# A helical minibinder against a Deinococcus XRE-family regulator

The starting design is a 92-residue, three-helix minibinder that lays its first helix across a Deinococcus transcriptional regulator with an XRE-family helix-turn-helix domain.

Target sequence: MAKAKEVKTLEEWRAHRGLTVQAMADAAGLTRGAMGDYIKGRKEPGIRLAYRIAGALGVDVTQIANWRPESGGERGSASEDLAAASR

Starting design: SRERLRRYYRRLRRYLYQLFEEFVKAEELLDLEERLRRRREAFETFEEVFYRFRKLSRENGFASESTLREMEEVKEEGEREVRELEEKVRRQ

A model of the two together, with the target as the first chain:
Amino acid sequence: MAKAKEVKTLEEWRAHRGLTVQAMADAAGLTRGAMGDYIKGRKEPGIRLAYRIAGALGVDVTQIANWRPESGGERGSASEDLAAASR
Amino acid sequence: SRERLRRYYRRLRRYLYQLFEEFVKAEELLDLEERLRRRREAFETFEEVFYRFRKLSRENGFASESTLREMEEVKEEGEREVRELEEKVRRQ
Repeated sequence: MAKAKEVKTLEEWRAHRGLTVQAMADAAGLTRGAMGDYIKGRKEPGIRLAYRIAGALGVDVTQIANWRPESGGERGSASEDLAAASR
Repeated sequence: SRERLRRYYRRLRRYLYQLFEEFVKAEELLDLEERLRRRREAFETFEEVFYRFRKLSRENGFASESTLREMEEVKEEGEREVRELEEKVRRQ
């Protein structure tokens, strides 16, 4: 039976890995201040940076709660919104 | 409302991450024709969603221009990778 992947916030992952904000920032190629902004939700990364931050935590981007859509039908909702907009 | 637009923005962003992950995962497929089919499908959807995301972001001041430029570079790289894969399939 396939294991469900754990999902945590950036702060929860940082604490789980025993990383300081500085160590996490270093691993992602960011300043400590910039990493703090992502942890607190003041900034949202692009795609490459999101993968670097996830890589610093040893997880997939999809395992980071901060960047998941709200619960429910997020997958279907985004597709519906796109289809409506394209018309 | 602005809160509805921000929620929609987050949904588009999440979808872009998902499509990128699907695009990356499809590179692991051994069958070149299936690899191309899956990568092309993911990329085409990614491109369409990215244009909507960019428009929404610019109209409302959501994503910064540097973030949009980075994501556009990701799109451009994906386009090149699909073209290279198309050529590989043609040579088989």

Every structure here is computed, and every verdict on binding is a prediction from the modelled interface, with nothing measured.

On binder helix 1, Y17 sits among target I47, A50, V61 and W67 and hydrogen-bonds to the backbone of target P45. Binder F20, F46, M71 and V74 also gather around target I47, while binder E70 and E77 hold target R48. Binder Y9 and R13 meet target E44. Like charges lie close where binder R14 faces target R68 and binder E21 faces target D60. Each step makes substitutions in the parent, the best binder so far.

## Around target I47, A78 and L82

Step 1 substitutes R to L at position 52 and T to G at position 67, and should come out behind the parent. Binder R52 rests against target L82 and S86, and binder T67 grazes target E44, P45 and G46. The variant cannot be placed reliably. Glycine may loosen helix 3, but its effect cannot be separated from the loss of arginine.

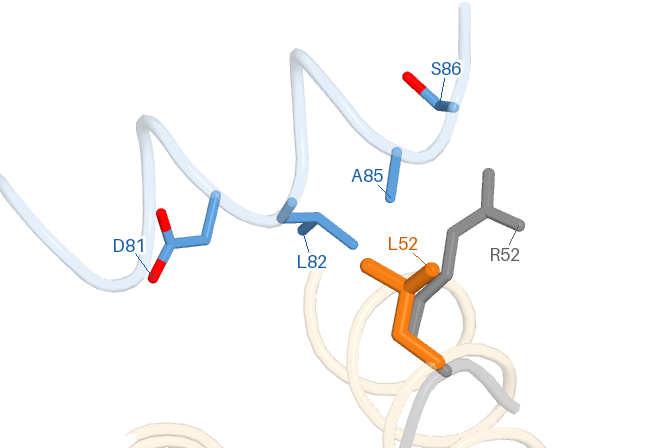
R to L at position 52, overlaid on the parent's pose, with the old side chain gray, the new one orange and target D81, L82, A85 and S86 blue. The close-ups each come from a single predicted structure, whose polar contacts are dashed; the discussion ignores those that don't recur across predictions.

With L to I at position 16, Y to F at position 17 and V to I at position 74, predicted affinity falls in step 2. All three parent residues touch target I47, L16 only lightly. No dependable pose emerges. Phenylalanine lacks the hydroxyl that can bond to target P45, a plausible cost, though either isoleucine could also fit poorly.

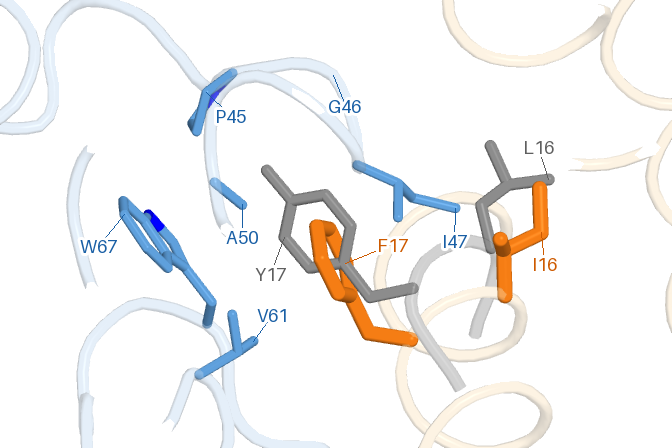
Y to F at position 17 and L to I at position 16, with target P45, I47, A50, V61 and W67.

Under step 3, Y to Q at position 15 and M to L at position 71, interaction is expected to be disfavoured. Binder Y15 leans on target A78, and binder M71 covers target G46 and I47. The new geometry is uncertain, but branched leucine may follow that surface less well than flexible methionine.

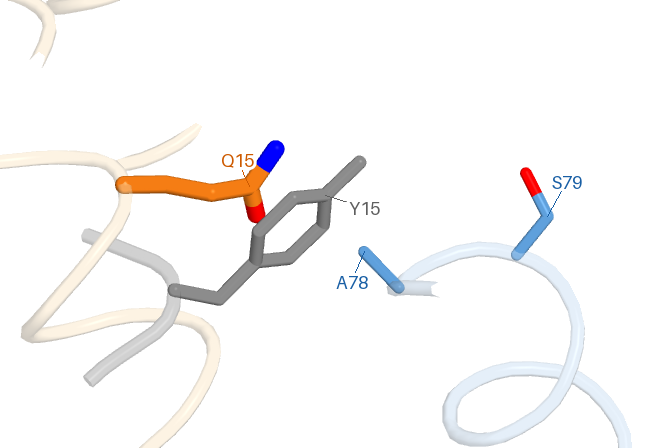
Y to Q at position 15, beside target A78 and S79.

## Helix 1 and the target loops

Step 4 combines R to L at position 13, E to Q at position 21 and A to L at position 42, and is predicted to come out far ahead of the parent. Binder Q21 replaces a likely repulsion from target D60 with hydrogen bonds to target D60 and Y51, and touches target T62. Binder L13 gives up the salt bridge to target E44 but stays against it. Position 42 makes no lasting contact either way.

The pose shifts: binder R11 pairs with target E70, binder R14 bonds to the backbone of target N66, and binder Y9 releases target E44. Relief of repulsion is an attractive explanation, although no substitution is isolated. All three carry forward.

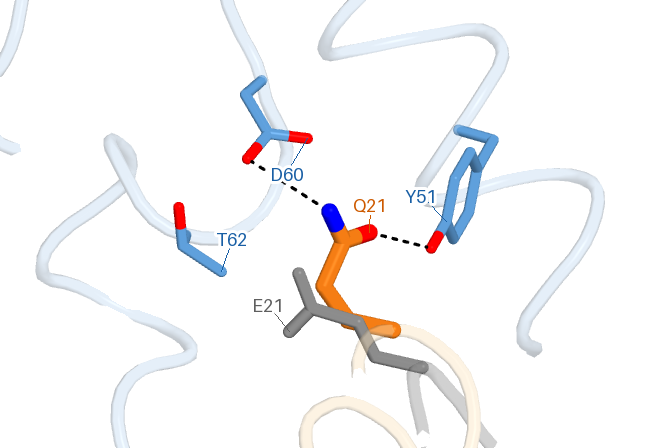
E to Q at position 21, with target Y51, D60 and T62.

With R to F at position 14 in step 5, computed affinity falls sharply. In the parent, R14 lies along target W67, R68 and P69, bonds to the backbone of target N66 and forms a salt bridge with target E70. Phenylalanine can supply neither polar interaction, and in this background the model finds no convincing placement.

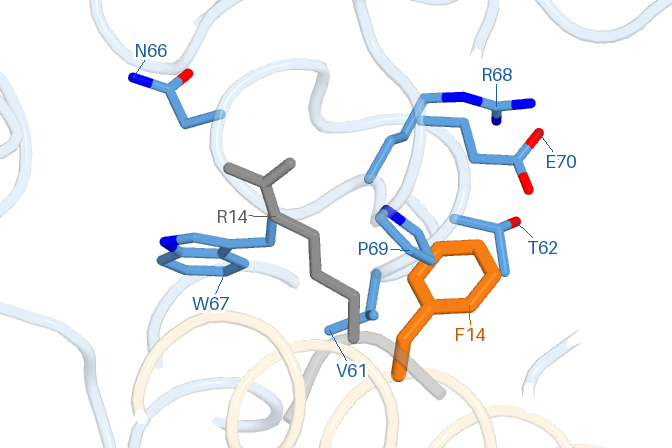
R to F at position 14, with target N66, W67, R68, P69 and E70.

Under step 6, which pairs Y to V at position 8 with R to F at position 14, interaction is predicted to be favoured. Binder Y8 touches target D81 and L82, whereas V8 reaches only D81. In a shifted pose, binder F14 rests on target T62, R68 and P69, and binder R11 trades its salt bridge for contact with target P69.

Only position 8 distinguishes this variant from the previous one, so the smaller residue may let helix 1 settle where phenylalanine fits. Valine alone is untested. Both substitutions enter the parent.

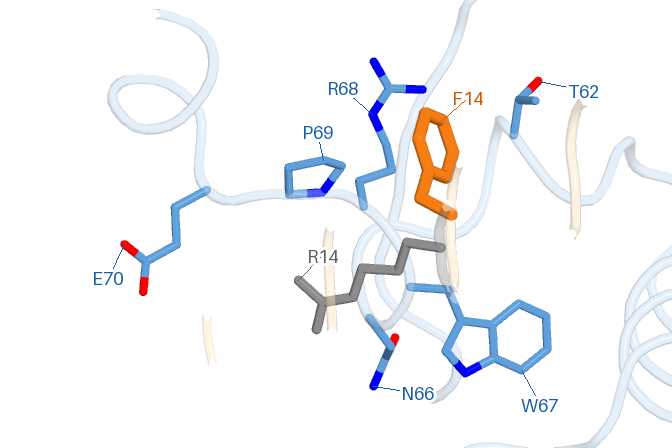
R to F at position 14, with target T62, N66, R68, P69 and E70.

## The flanks near target L82 and E44

Step 7 brings F to H at position 46, R to D at position 52 and M to Y at position 71, and should finish far behind the parent. Binder F46 and M71 enclose target I47, while binder R52 hydrogen-bonds to target S86 and the backbone of target L82. The variant has no trustworthy pose. More polar rings around the isoleucine and the short reach of aspartate could each contribute.

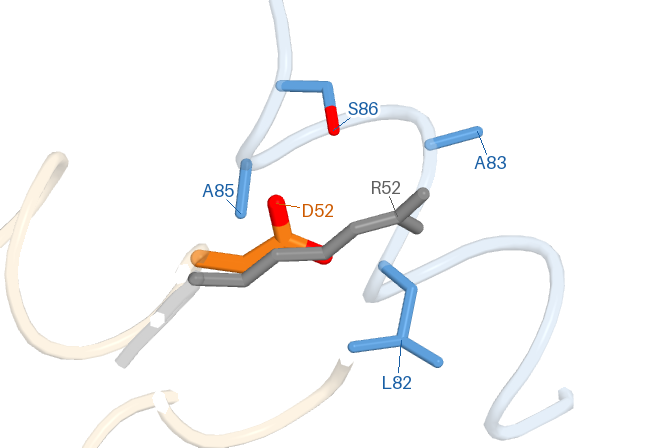
R to D at position 52, overlaid on the parent's pose near target L82, A83, A85 and S86.

With R to M at position 10 and F to L at position 14, modelled affinity drops steeply in step 8. Methionine cannot keep the salt bridge from binder R10 to target E44, and leucine offers less flat surface to target T62, R68 and P69. Either might matter, but the variant's contacts are unresolved.

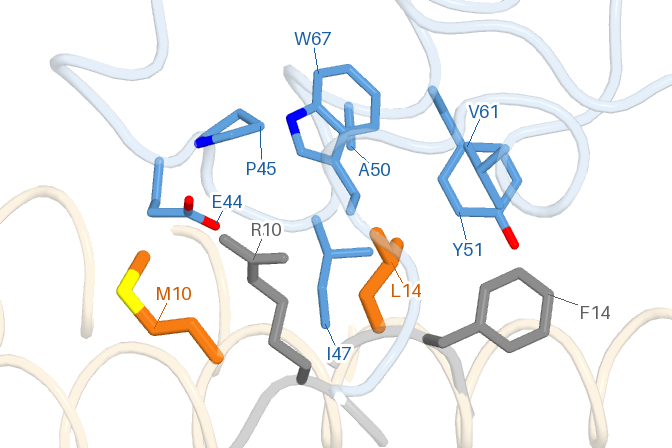
F to L at position 14 and R to M at position 10, with target E44, P45, V61 and W67.

Under step 9, Y to N at position 15, interaction is expected to be favoured. The tyrosine lies against target A78, while the asparagine holds no consistent contact here, and binder R6 loses its salt bridge to target E44. These contacts do not explain the gain. N15 is kept.

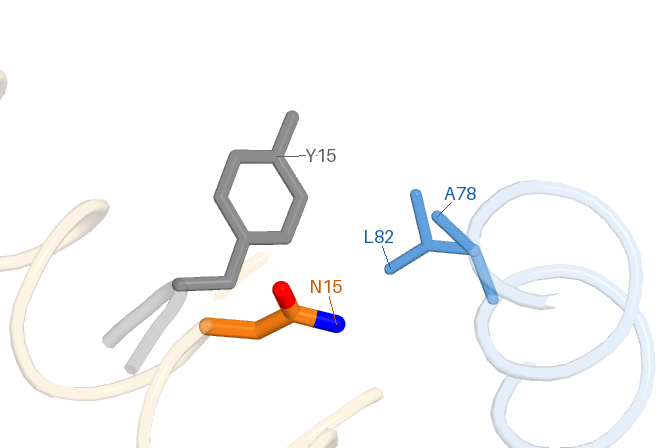
Y to N at position 15, near target A78 and L82.

Step 10, R to L at position 10 with V to K at position 49, should land far behind the parent. Binder R10 now hydrogen-bonds to the backbone of target N66 and R68, whereas leucine simply rests on target E44. Position 49 brushes target L82 before and after. The backbone bond between binder Y17 and target Y51 also goes. Both steps that remove R10 fare badly, suggesting that its polar tip matters, though neither changes it alone.

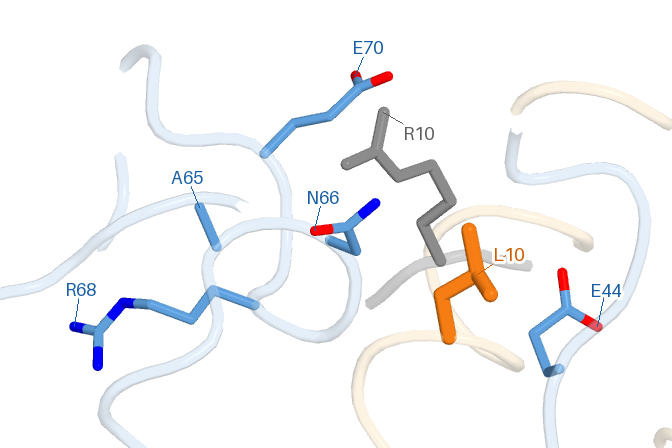
R to L at position 10, with target E44, N66, R68 and E70.

## The middle of helix 1

With Y to M at position 17 and E to R at position 48, predicted affinity falls in step 11. Binder M17 reaches target A50, V61 and W67 but lacks the tyrosine's contact with target I47 and its bond to target P45. Binder position 48 stays off the interface. As in step 2, the result is consistent with a pocket that prefers a ring bearing a hydroxyl.

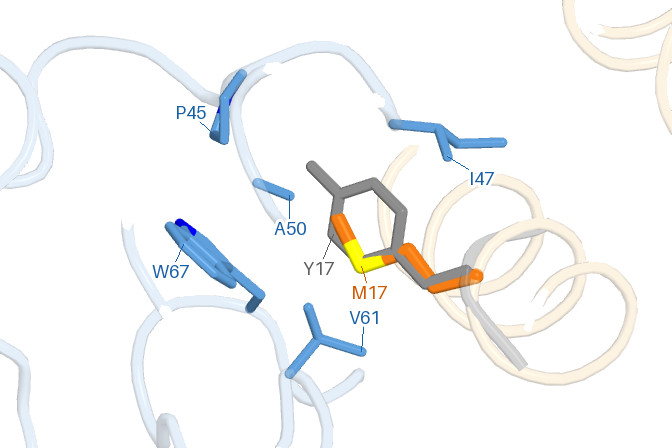
Y to M at position 17, with the parent overlaid on the new pose among target P45, I47, A50, V61 and W67.

Under step 12, L to F at position 16 and Q to N at position 18, modelled interaction is disfavoured. Binder F16 meets target I47 more fully than leucine does, and position 18 still only skims target T62. Binder R6 regains target E44 as binder Y9 loses it, and binder E70 leaves target G46. Extra hydrophobic contact does not guarantee a better prediction.

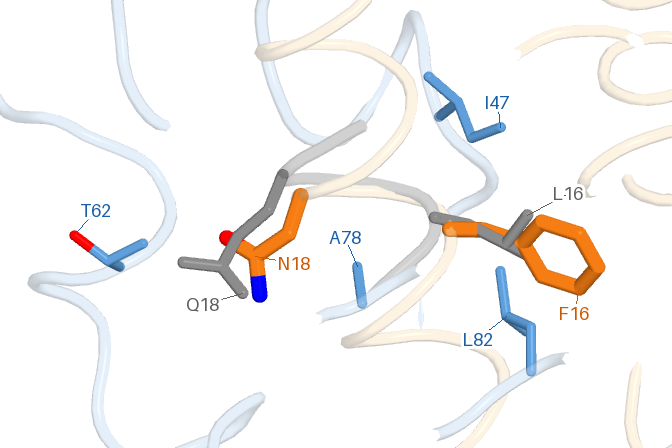
L to F at position 16 and Q to N at position 18, with target I47, T62, A78 and L82.

Step 13, Q to V at position 18 with E to N at position 41, should come out ahead of the parent. Binder position 18 remains at the edge of target T62, and position 41 has no stable contact. Binder R6 gains the salt bridge to target E44, while binder Y9, E70 and V74 lose contacts. Much the same happens in step 12, so the contacts leave this gain unexplained. Both substitutions carry forward.

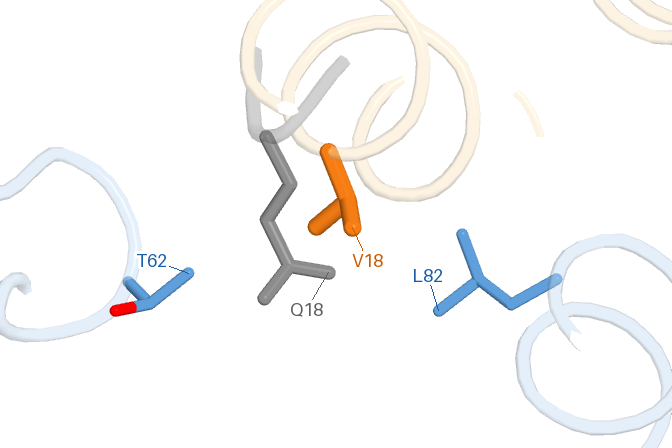
Q to V at position 18, with target T62 and L82.

## Helix 3 and the adjoining loop

With T to L at position 67 in step 14, computed affinity falls a long way. Binder T67 just reaches target G46, and the variant yields no reliable pose. Since the glycine variant in step 1 also trails, this spot may suit a modest, polar side chain, with leucine perhaps crowding the target loop.

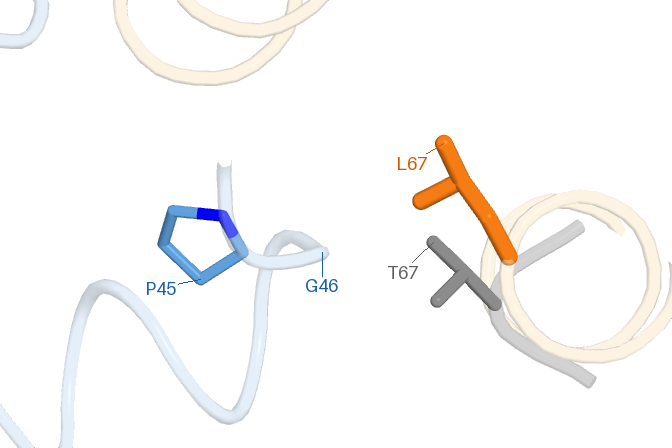
T to L at position 67, overlaid on the parent's pose beside target P45 and G46.

Under step 15, E to R at position 86, interaction is predicted to be disfavoured. Neither side chain engages the target. Binder Y9 and E70 recover contacts with target E44 and G46 respectively, while binder R10 stops leaning on target E44. These exchanges offer no clear cause.

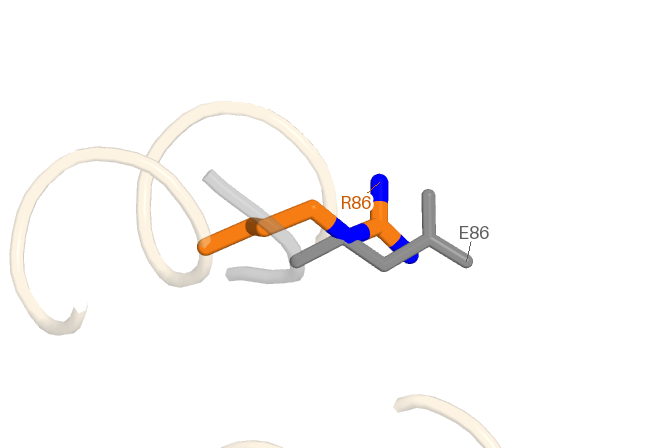
E to R at position 86, with no target residue near enough to draw.

Step 16 joins F to L at position 62, R to E at position 69 and E to R at position 86, and should fall far behind the parent. None of these binder positions holds the target in the parent, and the variant's placement is uncertain. An effect on the binder's own fold is possible, but contacts cannot show it.

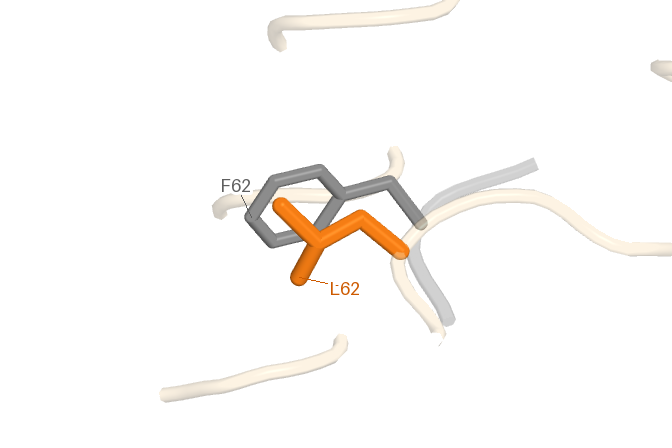
F to L at position 62, overlaid on the parent's pose with no target residue in range.

## Faces of helices 1 and 2

With V to E at position 24 and E to K at position 48, predicted affinity stays about where it is in step 17. Both binder positions lie outside the interface. Binder R11 picks up contact with target E74 without evident benefit, and the parent stands.

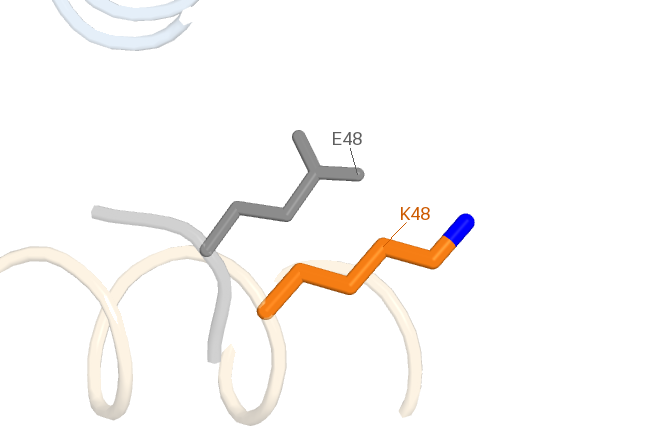
E to K at position 48, with no target residue close enough to show.

Under step 18, T to A at position 45, interaction is expected to be essentially unaffected. Neither residue has a lasting target contact. Binder Y9, E70 and V74 regain contacts and binder R10 eases off target E44, suggesting that such exchanges count for little. The parent is retained.

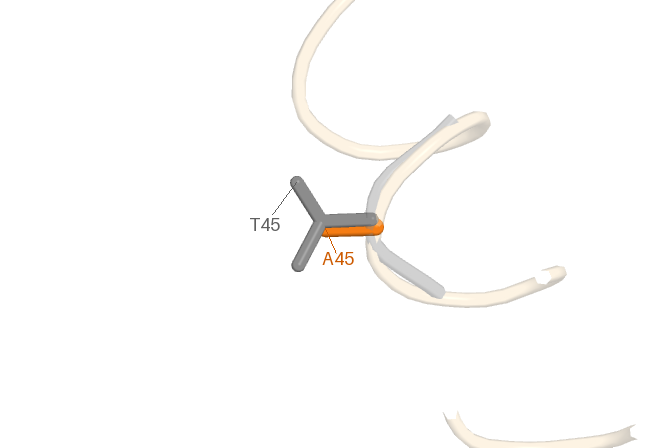
T to A at position 45, with the parent overlaid on the new pose and no target residue nearby.

Step 19, L to D at position 16 with F to M at position 20, should come out far behind the parent. Binder L16 borders target I47, and binder F20 covers target I47 and Y51. No credible pose results. A charge beside this hydrophobic cluster is probably costly, and losing the ring may add to it.

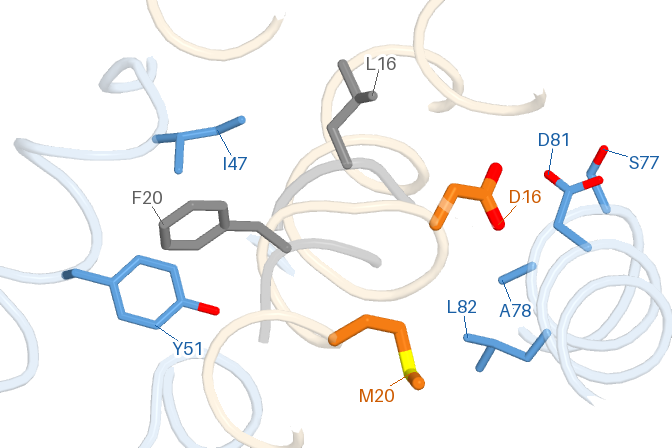
F to M at position 20 and L to D at position 16, overlaid on the parent's pose with target I47, Y51, A78 and L82.

## The whole interface

The best design comes from step 13 and is predicted to bind far better than the start, with a confidently modelled interface. It carries V8, L13, F14, N15, V18, Q21, N41 and L42.

Final design: SRERLRRVYRRLLFNLYVLFQEFVKAEELLDLEERLRRRRNLFETFEEVFYRFRKLSRENGFASESTLREMEEVKEEGEREVRELEEKVRRQ

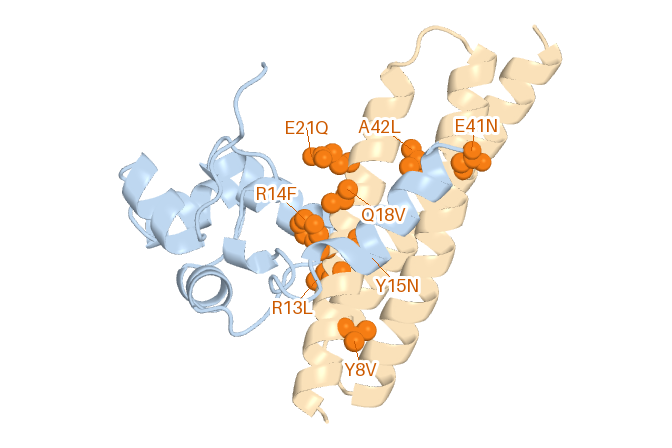
The final complex, with the target pale blue, the binder pale orange and side chains that differ from the start as orange spheres.

The predictions favour a hydrophobic enclosure for target I47, built from binder F20, F46 and M71, with tyrosine at position 17 adding both a ring and a bond to target P45. Binder E70 and E77 hold target R48, although neither is varied.

Around that centre, the favoured design offers a neutral amide at position 21 to target D60, arginines at positions 6 and 10 to target E44, and arginine at position 7 to target E70. Leucine at position 13 rests on target E44. Phenylalanine at position 14 suits target T62, R68 and P69 when position 8 is valine, but fares badly with tyrosine there. Asparagine is preferred to tyrosine at position 15, and touches target A78 in the final model.

The predictions argue against leucine at position 67 and arginine at position 86. Less directly, through combined substitutions, they also discourage an acid facing target D60, charged or more polar replacements around target I47, and the removal of binder R10, Y17 or R52.